Mutating a nanobody against a Pseudomonas CbrC family protein

The target was a CbrC family protein from Pseudomonas: MKELPAFEYFSDPYSHHAFIQEDMLCDCCSTVSSYYHVALSNLDGGDEVHICPACVADGSAAKRFDLVFNEIDGDVSQTIRDIIEHKTPGIISWQEHSWEVHCKDACIYLGQADAQDLANASHSNKASWMNDFGRSVDEWASFIEGRPNEDFVVDKYQCRHCGETVLVYDLS

The starting nanobody, numbered sequentially along its chain, was: QVQLVESGGGLVQAGGSLRLSCAASGFSISRQRMYWYRQAPGKEREWVAAISKRGRRTEYADSVKGRFTISRDNAKNTVYLQMNSLKPEDTAVYYCYVNLFGDYWGQGTQVTVSA

Predicted complex (target, then binder):
Amino acid sequence: MKELPAFEYFSDPYSHHAFIQEDMLCDCCSTVSSYYHVALSNLDGGDEVHICPACVADGSAAKRFDLVFNEIDGDVSQTIRDIIEHKTPGIISWQEHSWEVHCKDACIYLGQADAQDLANASHSNKASWMNDFGRSVDEWASFIEGRPNEDFVVDKYQCRHCGETVLVYDLS
Amino acid sequence: QVQLVESGGGLVQAGGSLRLSCAASGFSISRQRMYWYRQAPGKEREWVAAISKRGRRTEYADSVKGRFTISRDNAKNTVYLQMNSLKPEDTAVYYCYVNLFGDYWGQGTQVTVSA
């Protein structure tokens, strides 16, 4: 079994479902892999391609299939932008997403938030939620009751410079 | 308090153009997918257009593709619908809509297209 690459900005993508575990021939390098990422090629009207972790990590699949795995807006260097867009597996998302930026760097994606993450949300997390959804802080306790659930996903990021956690709500 | 206020409706002859605005208050649209719907007399409300959180993707009902353009200005907290080549069948009340863990609708603006 080949050693699996780690990703600088995606914490443990194997346990967070960025890859499907199944033996398959990688569409990029033609080597058998036990894991693959699913993407849509930009070259032939969106044909599905299956990409091994190594070809995601080194950017060869993004180059070969003209892929952008993740979009990122905000004030980051072109080097960081290239890593997120071309060398980091795509996050599963119901809607358009843009990778979170903080302290002029990409945040680390930590997977989907769970009930404990919502219970421990910071004042900053709640303030952003209030502004984005027109809610008051008094509504937070009832909002998180029985959540997360199948109606929406909360993505968790963390700034690797200041440690600030960012919660992002992905509604269907 | 969340509020959506549509404006820019009116009476226009077929082939003409109108630009609708939806001014939002009580929340920031910058992280929200925004929608336009319309309702003709005696008909059910129907989806017209949608624009993604960042504005990179737009979607349209088949009946309006190529004629209508949805856009957003996050600094003004406002969504727009540019309607060109208007037809009598576009006559309806046009509503702005957002999902904020619940449905929020504007009061609507009337568009009337005469033959």

All structures and binding outcomes here were computed, and none was measured.

The first trial, Q32R/R54H, gave a poorer predicted binder than the starting design, which remained the baseline. In CDR1, Gln32 had hydrogen-bonded to the backbone of the target's Asp132, whereas arginine kept only the packing against neighboring Phe133. In CDR2, Arg54 had made a salt bridge to the target's Asp73 and a backbone hydrogen bond to its Glu96, while histidine merely rested against Asp73. Either mutation could have been responsible.

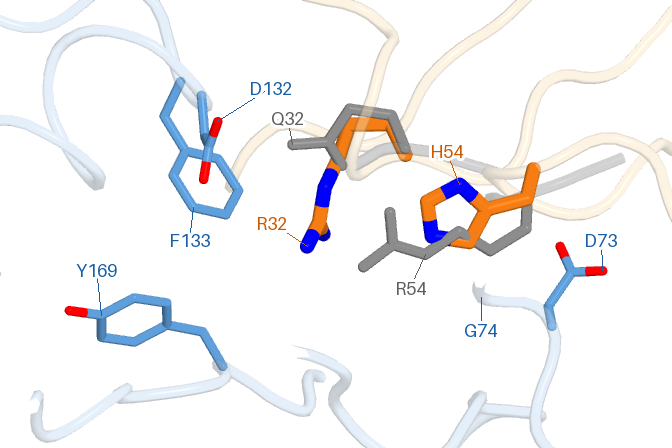
Q32R/R54H near the target's Asp73, Asp132 and Phe133, with the old binder laid onto the new pose, old side chains in gray, new ones in orange and target residues in blue. In every panel, a dashed line is a polar contact in that particular model; the text counts only contacts that most of the models share.

R56A left predicted affinity about the same, and the baseline stood. This CDR2 arginine had formed salt bridges with the target's Glu71, Asp73 and Glu96. Alanine only grazed Glu96, and the binder's Arg54 lost its backbone bond to that residue. Surface charge pairs can be worth little once the cost of displacing water is paid, which may explain the tolerance.

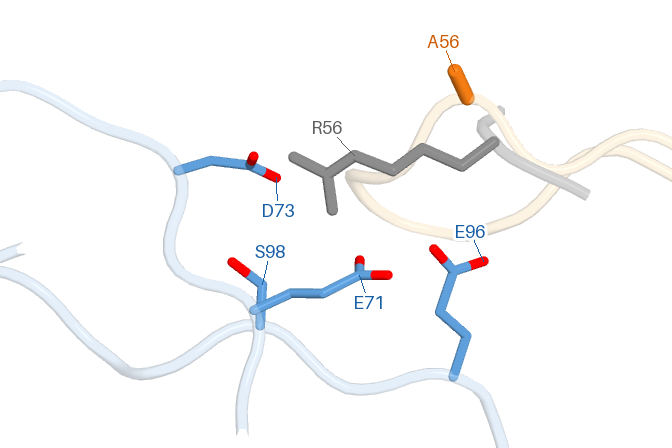
R56A beside the target's Glu71, Asp73 and Glu96.

Predicted affinity was lower with F27V/R54H/F101L. In CDR3, Phe101 had lain against the target's Phe133, Phe143, Phe152, Tyr169 and Leu171. The smaller leucine gave up Tyr169 and Leu171 but reached Trp129. Val27 in CDR1 extended that position's contact from the target's Phe133 to Asp132 and Gly134, and His54 again lacked arginine's polar bonds. R54H had now featured in both setbacks, though never alone.

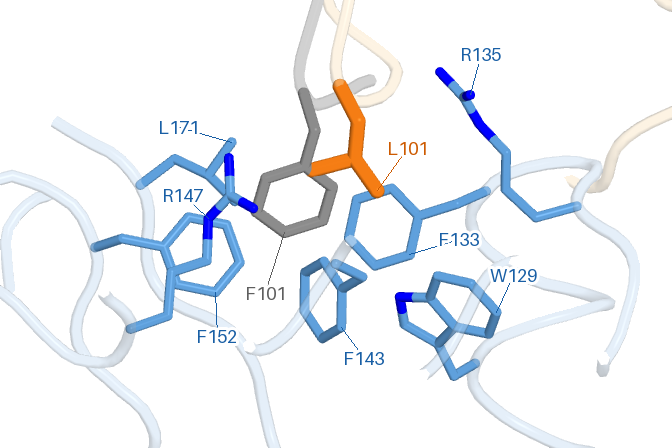
F101L among the target's Trp129, Phe133, Phe143, Phe152 and Leu171.

K53P/N99D/F101Y produced a better predicted binder and became the baseline. Tyr101 retained most of phenylalanine's packing and added a hydrogen bond to the backbone of the target's Asp151, while Asp99 sat closer to the target's Leu171 than asparagine had. Pro53 traded lysine's backbone bond to the target's Glu96 for packing, and the binder's Gly55 and Arg56 gained backbone bonds to that glutamate. Proline may have steadied CDR2, but the credit could not be divided.

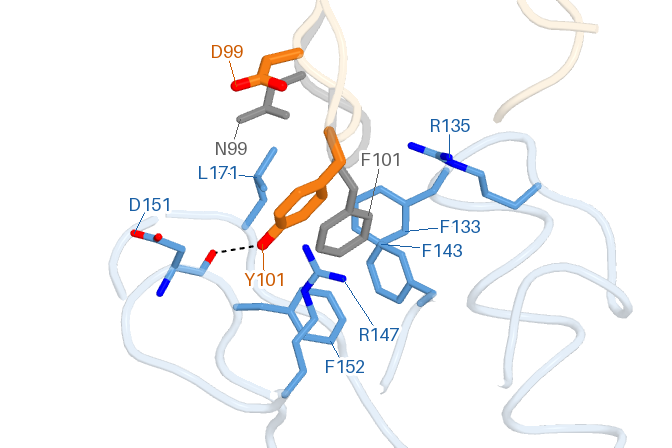
N99D/F101Y near the target's Phe133, Asp151, Phe152 and Leu171.

R56K/D99I was predicted to be damaging. Lys56 kept the salt bridge to the target's Glu71 but not those to Asp73 and Glu96. Ile99, although hydrophobic, hardly reached the target's Leu171, and the binder's Tyr101 lost both that leucine and its bond to Asp151. Since alanine had been tolerated at position 56, the disturbance in CDR3 seemed the likelier cause.

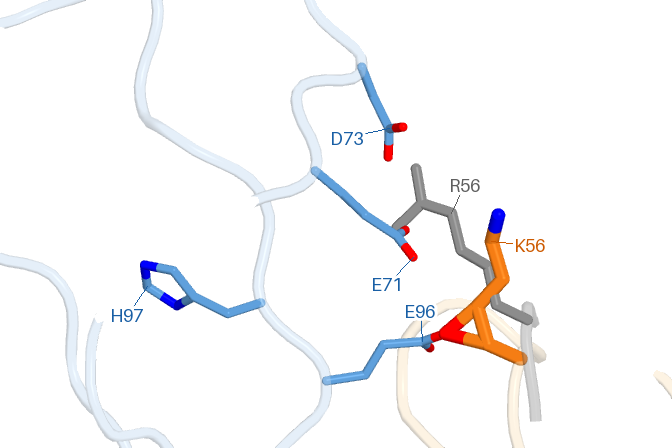
R56K beside the target's Glu71, Asp73 and Glu96.

With G26M/D99S/L100V, predicted affinity was far lower. Met26 in CDR1 was as marginal to the target's Gly134 as glycine had been, and Ser99 drew away from the target's Leu171. Like the leucine before it, Val100 contacted the target's Phe133 and made a backbone bond to Arg135. Over in CDR2, Gly55 and Arg56 lost their backbone bonds to the target's Glu96. The modest changes at the mutated sites did not explain so large a drop.

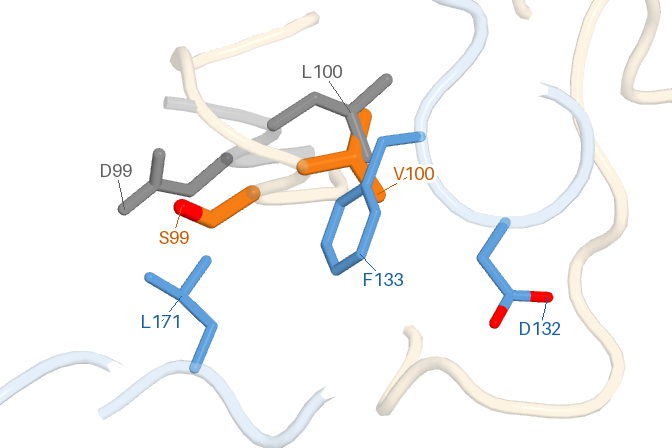
D99S/L100V near the target's Phe133 and Leu171.

P53W/Y101R made a much poorer predicted binder. The bulky Trp53 lay against the target's Gln95, His97 and Val168 instead of Glu96. Arg101 found a hydrogen bond to the backbone of the target's Phe143, but lost Phe133, Leu171 and Asp151, and brought its positive charge close to the target's Arg147. Repulsion was a plausible cost, though the tryptophan may have contributed.

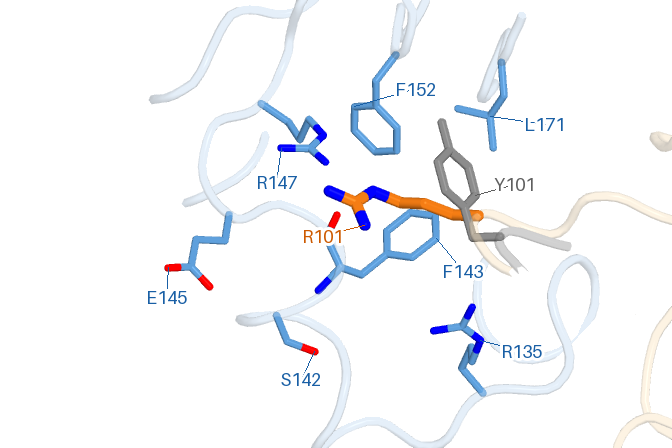
Y101R near the target's Arg135, Phe143, Arg147 and Phe152.

Q32N/L100Y/Y101R was predicted to be severely damaging. The variant could not be placed reliably on the target, so no new contacts could be read. It had shortened the side chain that bonded to the target's Asp132, enlarged the one against Phe133, and repeated the arginine that had approached Arg147.

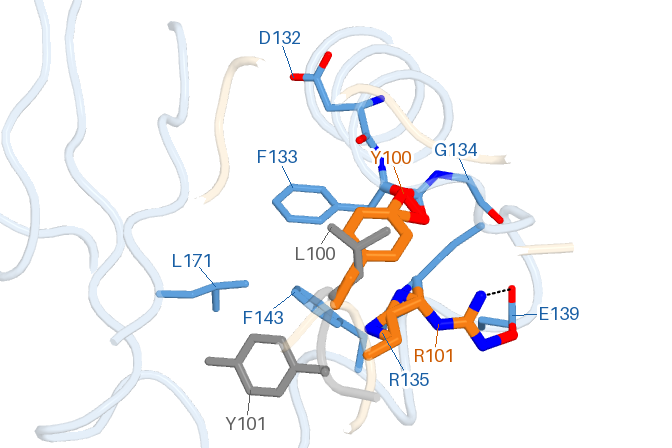
L100Y/Y101R with the target's Asp132, Phe133, Arg135 and Phe143.

Predicted affinity was much lower for G55W/R56I. Trp55 covered the target's Glu71 and Glu96 but lacked glycine's backbone bond to Glu96, and Ile56 only brushed Asp73. The binder's Arg33 and Arg54 found new salt bridges, to the target's Glu96 and Glu100 respectively, without rescuing the design. Given the tolerance for R56A, losing the arginine was probably not enough to explain this. Bulky hydrophobic groups may have suited the acidic surface badly, or the loop may have needed glycine's flexibility.

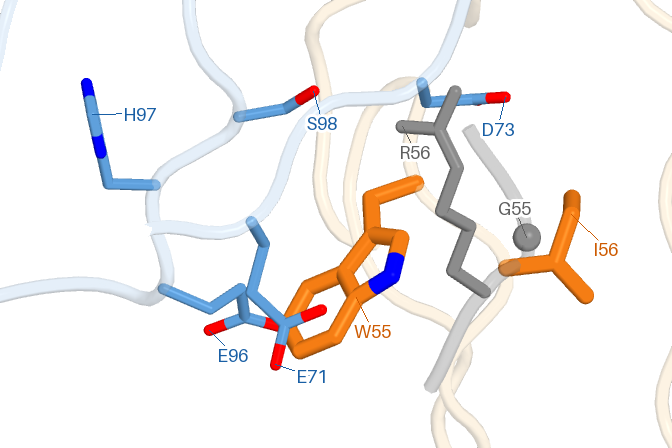
G55W/R56I by the target's Glu71, Asp73 and Glu96, with the old binder laid onto the new pose.

Y101D gave higher predicted affinity and was carried into the baseline. Aspartate surrendered tyrosine's packing on the target's Phe133, Phe143 and Leu171 and its bond to Asp151. It kept the Phe152 contact and the backbone bond to Arg135, and formed a salt bridge with Arg147. The binder's Tyr104 also gained a hydrogen bond to the target's Arg135. This lone mutation suggested that a well-placed negative charge could outweigh a ring at this aromatic-rich site, consistent with the poor results for arginine.

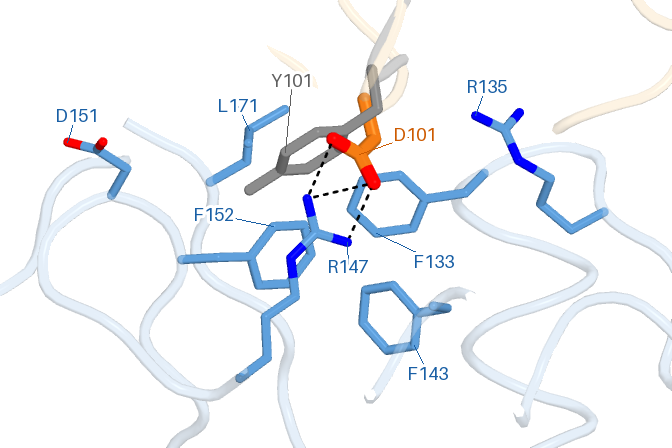
Y101D among the target's Arg135, Phe143, Arg147 and Phe152.

R31L yielded a far poorer predicted binder, with no dependable docking position. Arg31 in CDR1 had formed salt bridges to the target's Glu100 and Asp132, which leucine could not do. Unlike Arg56, this arginine appeared to be an anchor, so a salt bridge alone said little about a residue's importance.

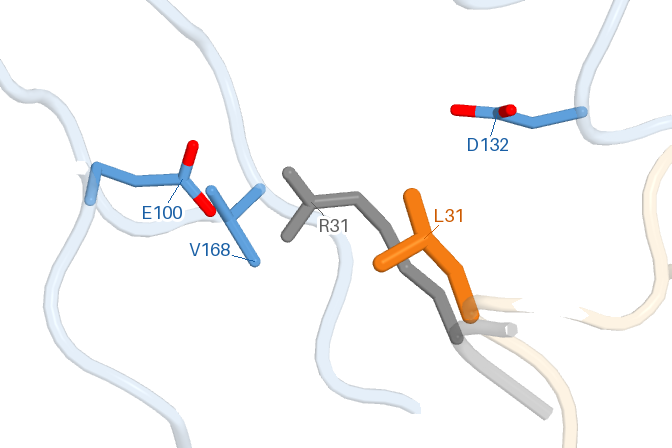
R31L near the target's Glu100, Asp132 and Val168.

S28A/L100M/G102V was predicted to be highly damaging. Ala28 in CDR1 preserved serine's backbone bond to the target's Asn131, and Met100 preserved leucine's contacts with the target's Phe133 and Arg135. Val102 grazed Arg135, where glycine had made no stable contact. However, the binder's Asp101 lost its backbone bond to Arg135, and CDR2 loosened from the target's Glu96. A branched residue in place of glycine may have distorted CDR3, although it was not tested alone.

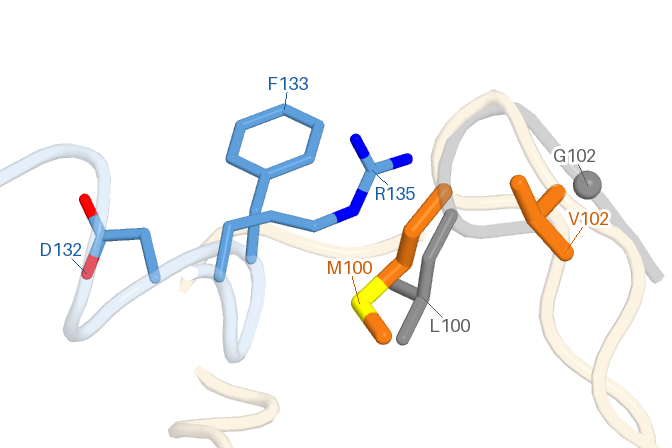
L100M/G102V beside the target's Asp132, Phe133 and Arg135.

Predicted affinity fell with S28L/D99Y/Y104M. Leu28 kept the backbone bond to the target's Asn131 and added packing, while Tyr99 contacted the target's Leu171 as aspartate had. Met104, at the end of CDR3, could not replace tyrosine's hydrogen bond to the target's Arg135, and the binder's Pro53 and Arg54 lost their hold on Glu96. The added packing apparently did not offset these losses.

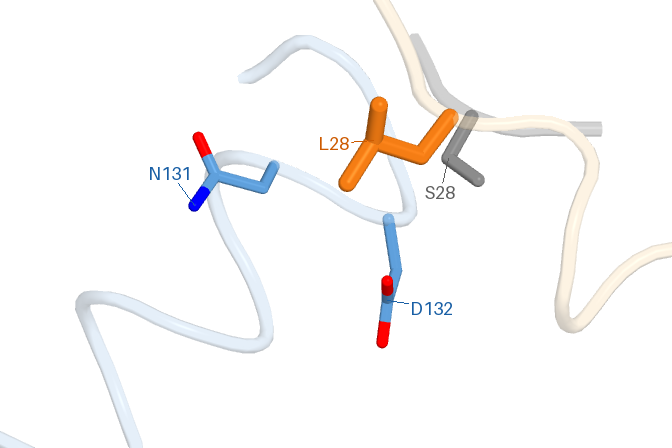
S28L beside the target's Asn131 and Asp132.

D99Y/D101E was a poorer predicted binder than the baseline. Glu101 retained the salt bridge to the target's Arg147 and the backbone bond to Arg135, but no longer touched Phe152. Tyr99 made no lasting contact, and the binder's Pro53 left the target's Glu96. Preserving the charge was not enough, whether because glutamate was too long or because tyrosine fitted poorly.

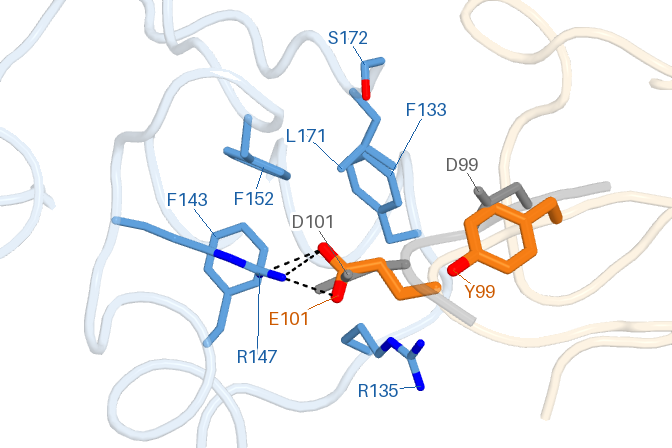
D99Y/D101E near the target's Arg147, Phe152 and Leu171.

For Q32H/L100Y/D101Y, predicted affinity was far lower, and the complex could not be modelled with confidence. The mutations removed the aspartate that paired with the target's Arg147 and altered the residues facing its Asp132 and Phe133. Tyr101 had served in an earlier baseline, so suspicion fell on the other positions. Both variants that combined L100Y with a replacement of Gln32 had lost a reliable pose.

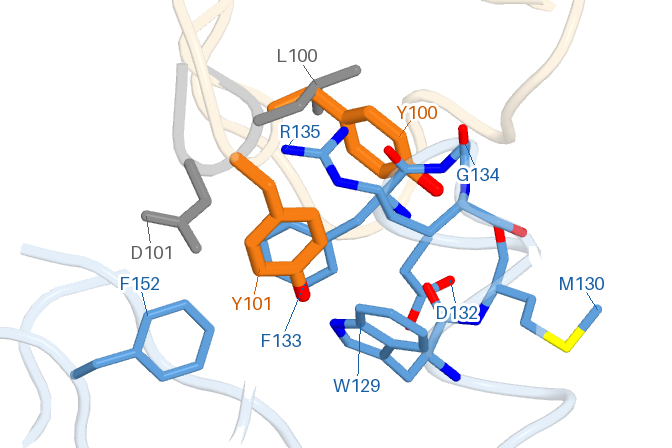
L100Y/D101Y near the target's Phe133, Arg135 and Phe152, with the variant laid onto the earlier design's pose.

G26A/R54S was predicted to be advantageous and became the baseline. Ala26 stayed at the fringe of the target's Gly134. Ser54 gave up arginine's contacts with the target's Asp73 and Glu96 and hydrogen-bonded to Glu71 instead. The binder's Arg31 gained hydrogen bonds to the target's His97 and Ser128, and its Arg33 paired with Glu96, while Ser52 lost Glu96 and Arg56 lost its salt bridge to Glu71. A small polar residue may have let the loops settle differently, though alanine's share was unknown. The Asp73 salt bridge from position 54 thus appeared dispensable, and its loss alone was unlikely to explain the histidine results.

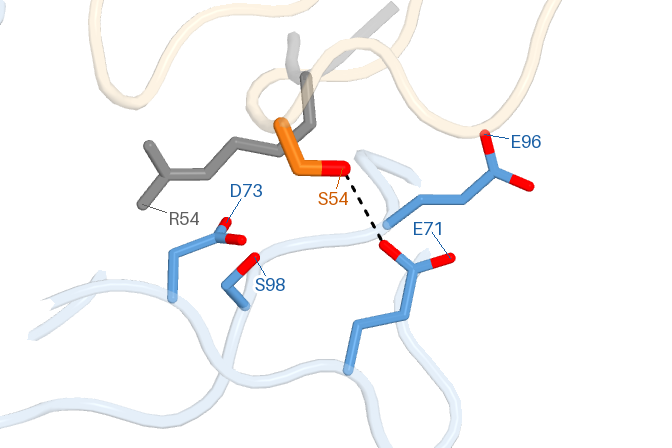
R54S beside the target's Glu71, Asp73 and Glu96.

That design was the best overall. It carried G26A/K53P/R54S/N99D/F101D and was a far better predicted binder than the start, with a confidently modelled interface.

Its sequence was: QVQLVESGGGLVQAGGSLRLSCAASAFSISRQRMYWYRQAPGKEREWVAAISPSGRRTEYADSVKGRFTISRDNAKNTVYLQMNSLKPEDTAVYYCYVDLDGDYWGQGTQVTVSA

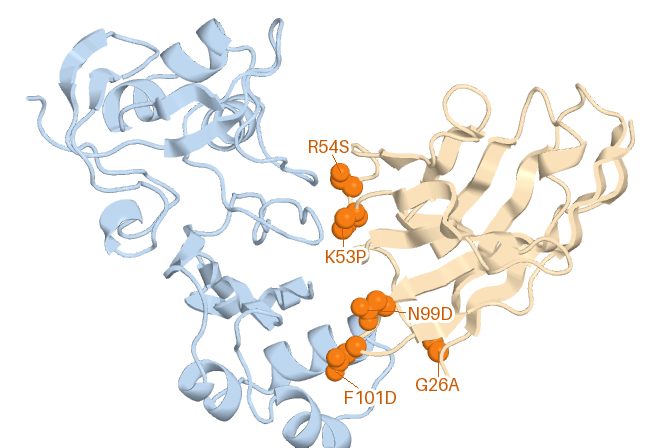
The whole final complex, with the target in pale blue, the binder in pale orange and the side chains that differ from the start as orange spheres.

For this target, the predictions favored matching charges at particular sites. The clearest single-mutation evidence supported the binder's Arg31, between the target's Glu100 and Asp132, and its Asp101, paired with the target's Arg147. The best design also kept Gln32 bonded to the target's Asp132 backbone and Leu100 against Phe133, with main-chain bonds from binder positions 100 and 101 to the target's Arg135 and from position 28 to its Asn131.

Facing the target's acidic Glu71, Asp73 and Glu96, the predictions favored a compact CDR2 with Pro53, Gly55 and a small polar Ser54. The binder's Arg33, Arg56 and Arg57 supplied countercharges in the final model, although position 56 had tolerated alanine. The predictions disfavored a hydrophobic replacement for Arg31. With less certainty, because these mutations came in combinations, they also disfavored positive charge at binder position 101, tryptophan at 53 or 55, histidine at 54, and replacing Gln32, Asp99, Leu100, Gly102 or Tyr104.